# Shaping a nanobody against a BrnT family toxin

The target is a BrnT family toxin from the Terrabacteria group.

Target sequence: MVYTDIQQWRCLVYIESLEIDDHILDKIETKHGITFEEVEEACLSDRRHIRRSREGLYKLFSQTAAGRYVLVVLVYLGSGNWKVVTAREMTDMERRLYSKATGGE

Starting nanobody (VHH): QVQLVESGGGLVQAGDSLRLSCAASGRTSDIIVLGWFRQAPGKERERVASIYTGGAPPDYADSVKGRFTISRDNAKRTLYLQMNTLKPEDTAVYYCAALDDYDTSYWGQGTQVTVSS

The predicted pose of the binder on its target:
Amino acid sequence: MVYTDIQQWRCLVYIESLEIDDHILDKIETKHGITFEEVEEACLSDRRHIRRSREGLYKLFSQTAAGRYVLVVLVYLGSGNWKVVTAREMTDMERRLYSKATGGE
Amino acid sequence: QVQLVESGGGLVQAGDSLRLSCAASGRTSDIIVLGWFRQAPGKERERVASIYTGGAPPDYADSVKGRFTISRDNAKRTLYLQMNTLKPEDTAVYYCAALDDYDTSYWGQGTQVTVSS
Repeated sequence: MVYTDIQQWRCLVYIESLEIDDHILDKIETKHGITFEEVEEACLSDRRHIRRSREGLYKLFSQTAAGRYVLVVLVYLGSGNWKVVTAREMTDMERRLYSKATGGE
Repeated sequence: QVQLVESGGGLVQAGDSLRLSCAASGRTSDIIVLGWFRQAPGKERERVASIYTGGAPPDYADSVKGRFTISRDNAKRTLYLQMNTLKPEDTAVYYCAALDDYDTSYWGQGTQVTVSS
């Protein structure tokens, strides 16, 4: 199963820093209504669930402090450093899969 | 809608170089990953290289590291794959691919690369 409990994924994904270029920051806010603070909250949450894609991306499914369901897409840079590629709200399908994977409602 | 058209494939000798191009058109502003995949006869399609929006360094399959270089020209909306020190095992159809921010994939028709001994 691609989805595992969040503690197993923490062993594979350690986050020391998040980097984001200004144009990506502007895009996620303008297009998706996601702030960098929300990205940080989602990435550091104990409720995060992470999947790796064939393209070398890491898809981080999580909730913000306010409870928003978000997807943060990341590339690993080494030594616990990550680059934000995009962030957006989860689709309905993604929310269902996330809830199942994290034991939510 | 994103359209991808590959070019630059051909028949070459082992040790030669070849450069593939991929012209992108349509709604390319939503693309978060561009990449090259390849498929040899009887094998599964495999990722060769990826380049990401937002300035992350490109990523390469182990089998091509140090020999292949992915790059893009944003002004021309063109993705490149420079293939140096080609080997017969690099023989495949090479596909340009794009992924958007909602996980929709777009693929070109492919370009044949044949490397003879």

Numbering runs sequentially along each chain, without an antibody scheme. The site on the toxin combines hydrophobic strand residues (L57, V73, V75, V85), basic side chains (K27, K31, R54, K59, K83, R88) and an acidic loop residue, E55. All structures and binding effects here are computed, and none has been tested experimentally. Each variant is compared with the working design, the best so far, initially the starting nanobody.

## The CDR2 and CDR3 loops

Suppose the binder receives P to M at position 57 in CDR2 and Y to W at position 102 in CDR3. What happens to binding?

Result: It probably weakens. W102 keeps the tyrosine's contacts with target H32, R88 and T91, but M57 loses the proline's contact with target L77, and binder A56 leaves target V75 and K83. Loosening of CDR2 is a plausible cause, though either swap could contribute.

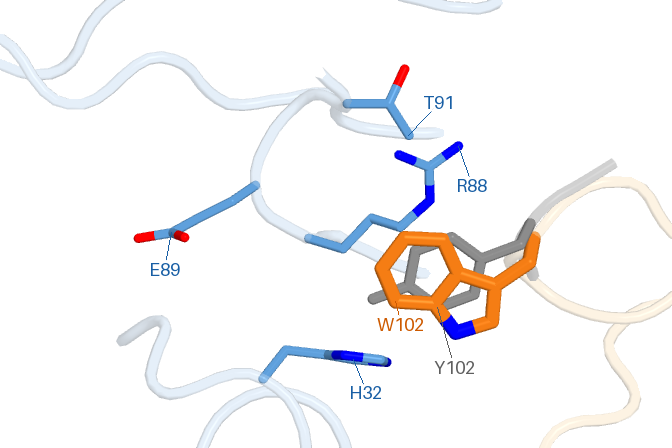
Y to W at position 102, with the old side chain gray, the new one orange, and target H32, R88, E89 and T91 blue. Dashes in these pictures mark polar contacts in a single prediction; a bond that most other predictions lack is treated as absent in the text.

Does D to Q at position 103 in CDR3 hurt binding?

Result: Yes, it is predicted to hurt. The neutral amide gives up the salt bridge to target K59, and the nanobody docks differently, with Q103 against target H49 and I50.

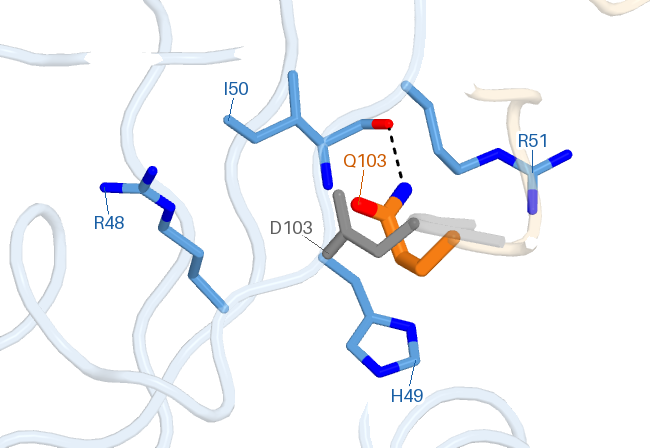
D to Q at position 103 near target R48, H49, I50 and R51, with the old binder overlaid on the new pose.

True or false: with S to E at position 29 in CDR1 and G to A at position 54 in CDR2, binding stays about equal?

Result: False; the variant is predicted to bind better and becomes the working design. A54 keeps its backbone hydrogen bond to target K83 and adds a methyl group against hydrophobic I24 and V85. Where S29 only grazes target K27, E29 hydrogen-bonds to it through the backbone. Binder F37 also gains contact with target E55. Neither swap can take sole credit.

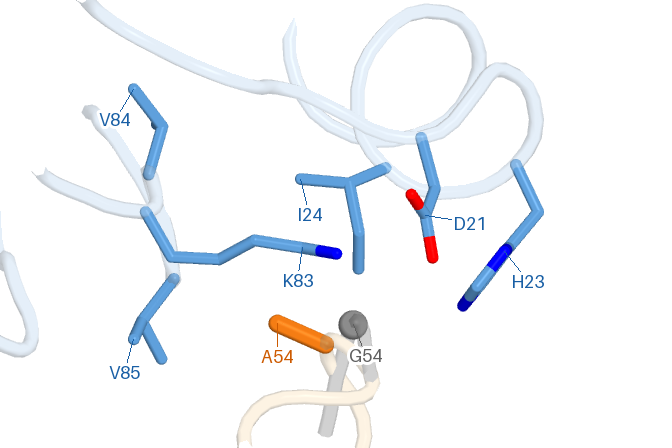
G to A at position 54 beside target D21, H23, I24, K83, V84 and V85.

## CDR1, CDR3 and the toxin's basic residues

Does I to D at position 31 in CDR1, with Y to R at position 102, strengthen binding?

Result: No, predicted binding gets weaker. D31 loses a glancing contact with target K27. R102 retains only R88 among the tyrosine's target partners, bringing two positive charges together, and binder D101 loses its bonds to target K31 and H32. Repulsion may be partly responsible.

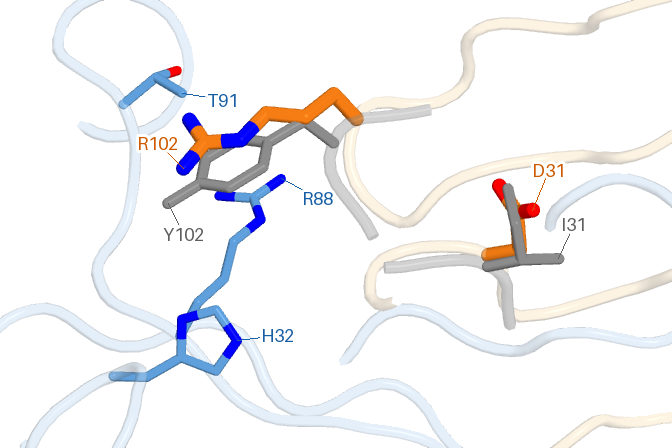
Y to R at position 102 and I to D at position 31, with target H32, R88 and T91.

Is S to D at position 105 in CDR3 tolerated without loss of affinity?

Result: Yes, predicted affinity is about unchanged, and the working design stays. A hydrogen bond to target R54 becomes a salt bridge, and binder D103 also pairs with that arginine. Losses elsewhere, including the bridge from binder D101 to target K31, may offset these gains.

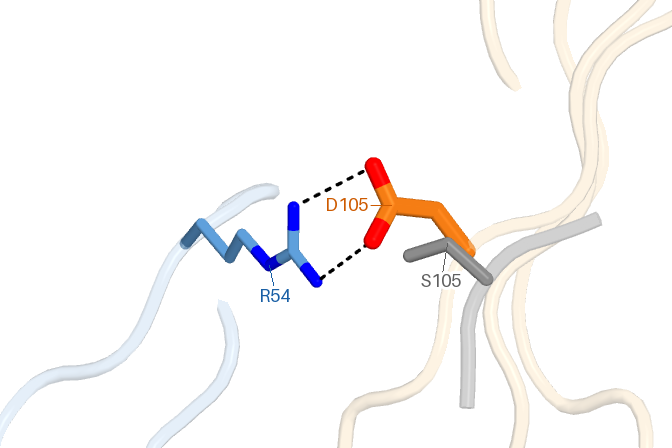
S to D at position 105 beside target R54.

Suppose we introduce I to P at position 31 and S to P at position 105. What happens to binding?

Result: It likely becomes far weaker. Neither proline holds a steady contact, so the light touch on target K27 and the hydrogen bond to target R54 disappear. Proline also restricts the backbone and might distort either loop.

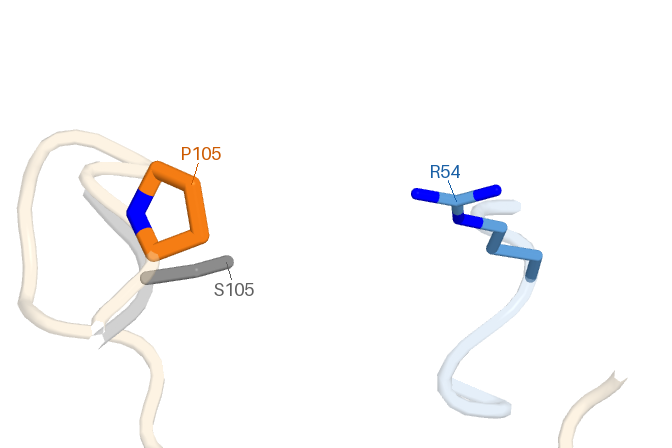
S to P at position 105 beside target R54.

Does D to Y at position 103, with S to D at position 105, hurt binding?

Result: No, it is predicted to help, and both swaps enter the working design. Y103 gives up the aspartate's salt bridge to target K59 and backbone hydrogen bond to R54, and lies against both residues instead. It also removes a negative charge near target E94, while binder D105 pairs with target R54. Since D105 alone changes little, the tyrosine seems important, perhaps in partnership with it.

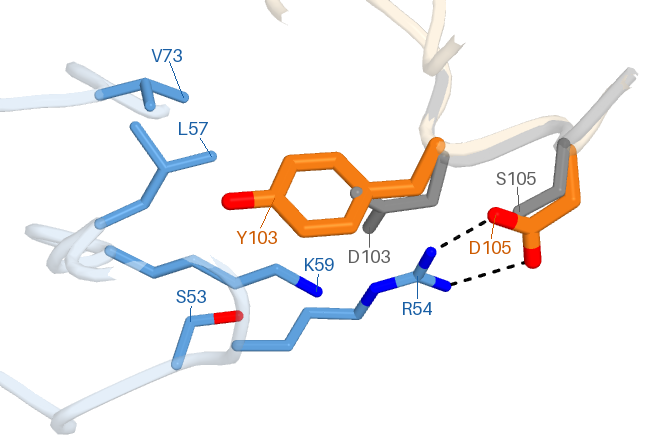
D to Y at position 103 and S to D at position 105, with target S53, R54, L57, K59 and V73.

True or false: a variant with D to Q at position 101 and Y to Q at position 103, both in CDR3, binds about as well as the working design?

Result: False; predicted binding is far worse. D101 normally forms salt bridges with target K27 and K31 and a hydrogen bond with H32, while binder Y103 rests on target R54 and K59. The variant cannot be placed reliably on the toxin, so its new contacts are unknown.

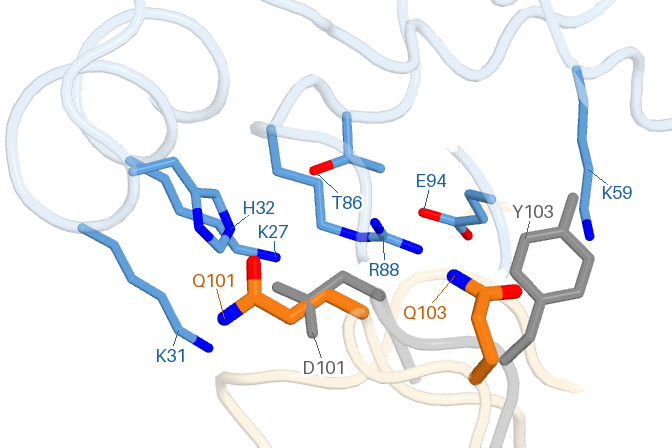
D to Q at position 101 and Y to Q at position 103, overlaid on the earlier pose, with target K27, K31, H32, K59, T86, R88 and E94.

## The strands and the E55 loop

Does I to M at position 32 in CDR1 strengthen binding?

Result: No, modelled binding stays about the same, and the swap is not kept. Methionine retains target V85 and T86 and also reaches L57 and V73, but binder D101 loses its bridge to target K31. A longer reach need not bring a net gain.

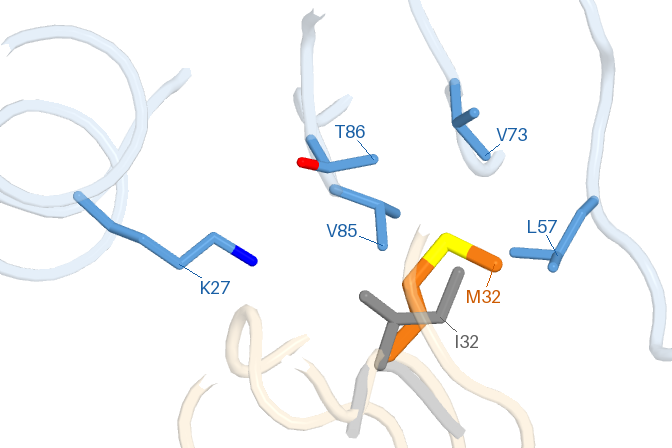
I to M at position 32 among target K27, L57, V73, V85 and T86.

Is S to R at position 50 in CDR2 tolerated without loss of affinity?

Result: Yes, and predicted affinity even improves, so R50 joins the working design. Serine offers target E55 a hydrogen bond. Arginine lies against that glutamate, bonds to its backbone and forms a salt bridge, and binder framework residue R47 now bridges to it too. Matching this negative charge probably explains the gain.

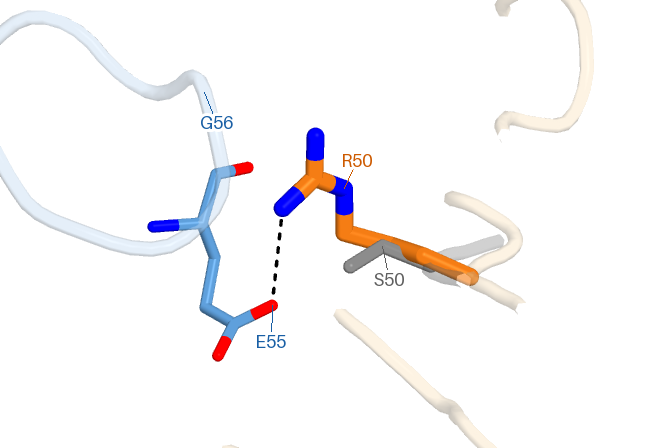
S to R at position 50 beside target E55 and G56.

Suppose we make R to S at position 50 and A to D at position 54. How does binding respond?

Result: It probably weakens greatly. Both salt bridges to target E55 vanish. D54 keeps the backbone bond to target K83 but forms no salt bridge there, and it sets a charge against hydrophobic I24 and V85, which may add to the cost.

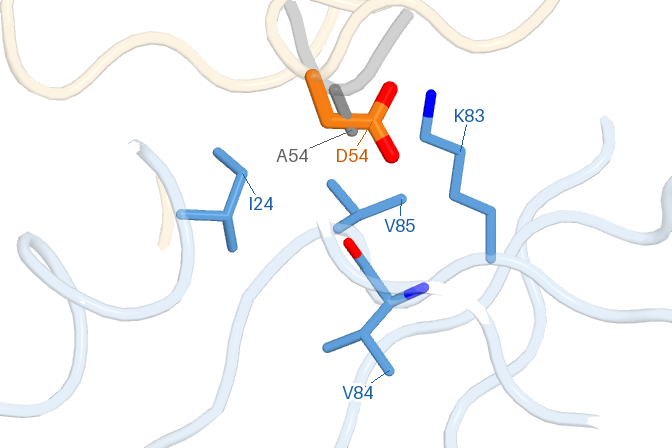
A to D at position 54 beside target I24, K83, V84 and V85.

Does R to N at position 50, with Y to D at position 103, hurt binding?

Result: Yes, binding is expected to suffer. N50 hydrogen-bonds to target E55, but again both salt bridges go. D103 trades the ring's broad contact with target S53, R54, L57 and K59 for a bridge to K59 and a backbone bond to R54. The two effects cannot be separated.

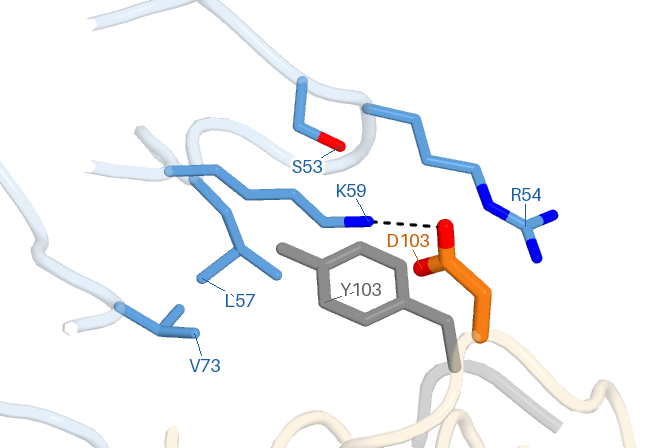
Y to D at position 103 with target S53, R54, L57, K59 and V73.

## The acidic side chains of CDR3

True or false: D to W at position 101 leaves binding about equal?

Result: False; the variant is predicted to bind far worse. Tryptophan touches target H32, T86, A87 and R88 but cannot form the bridges to K27 and K31. Binder T53 and A54 also lose backbone bonds to target H23 and K83. This single swap suggests that the spot needs negative charge, small size or both.

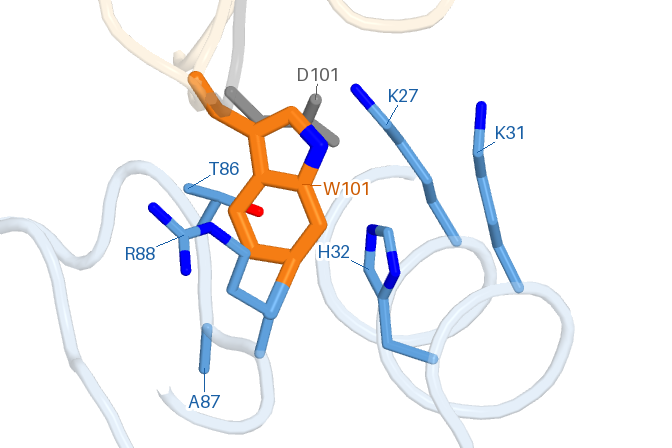
D to W at position 101 among target K27, K31, H32, T86, A87 and R88.

Does R to S at position 50, with D to E at position 105, strengthen binding?

Result: No, computed binding weakens. E105 preserves the bridge to target R54, while S50 only hydrogen-bonds to target E55 and binder R47 loses its bridge there. Removing R50 is the likelier cause, since that reverses a gain seen in isolation.

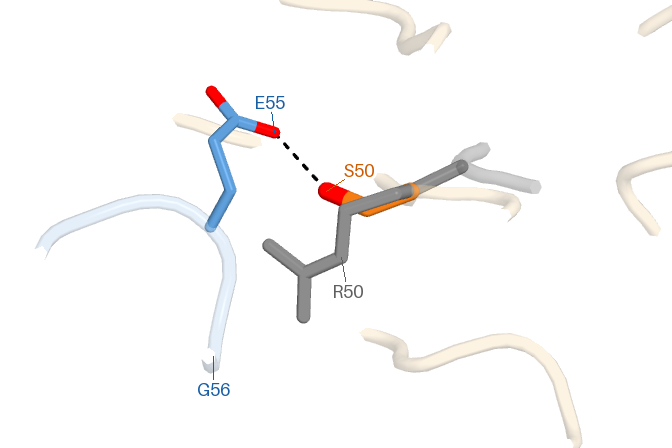
R to S at position 50 beside target E55 and G56.

## Around the toxin's L57

Are V to L at position 33 in CDR1 and P to A at position 57 tolerated in the binder?

Result: Yes, with predicted affinity about level, though neither is carried forward. L33 keeps target E55 but loses target L57, and binder A57 gives up a faint contact with target L77. These contacts appear dispensable here.

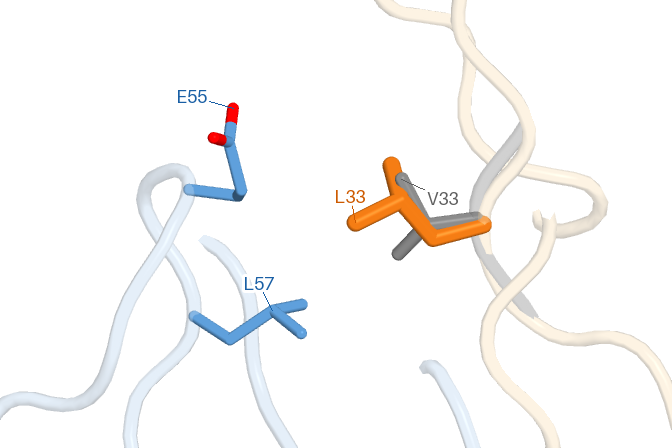
V to L at position 33 beside target E55 and L57.

Suppose CDR3 receives L to I at position 99 and Y to S at position 103. What happens to binding?

Result: Probably little changes, and the working design stays. S103 replaces the ring's packing with hydrogen bonds to target R54 and K59. I99 settles against target R54 and E55, which leucine only brushes, and may compensate for the missing ring.

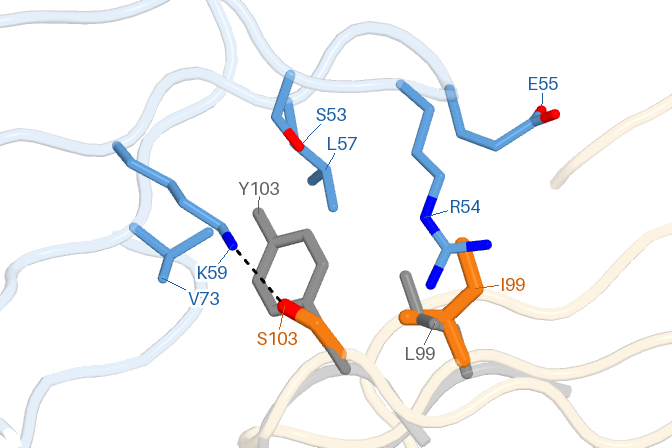
Y to S at position 103 and L to I at position 99, with target S53, R54, E55, L57, K59 and V73.

## The whole interface

The best design carries S to E at position 29, S to R at position 50, G to A at position 54, D to Y at position 103 and S to D at position 105. It is predicted to bind far better than the starting nanobody, with a confidently modelled interface.

Final sequence: QVQLVESGGGLVQAGDSLRLSCAASGRTEDIIVLGWFRQAPGKERERVARIYTAGAPPDYADSVKGRFTISRDNAKRTLYLQMNTLKPEDTAVYYCAALDDYYTDYWGQGTQVTVSS

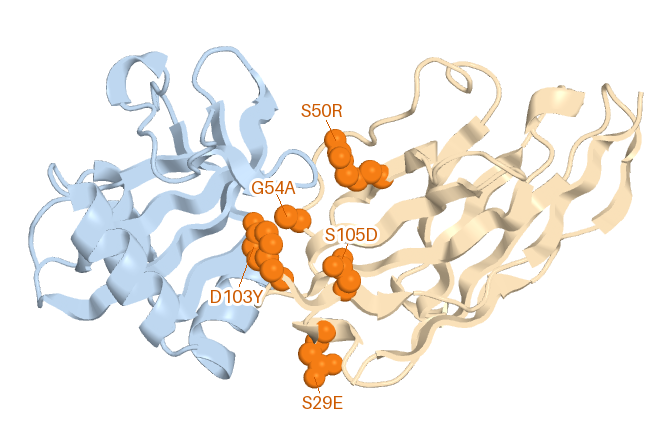
The final complex, with the target pale blue, the binder pale orange and side chains that differ from the start as orange spheres.

So what does this toxin want from a binder? The predictions favor locally matched charges, most clearly an aspartate at binder position 101 for target K27 and K31, and an arginine at 50 for target E55. They also favor tyrosine at 103 with aspartate at 105 around target R54 and K59, although serine at 103 does about as well alongside isoleucine at 99. Against the hydrophobic strands, they accept isoleucine or methionine at 32 and lean toward a small nonpolar residue at 54, whose gain is seen only together with binder E29.

The predictions argue against losing the charge at 50 or 101, and against glutamine at 103. On the less certain evidence of paired swaps, they also discourage an acid at 54, a positive charge at 102 beside target R88, and prolines at 31 and 105.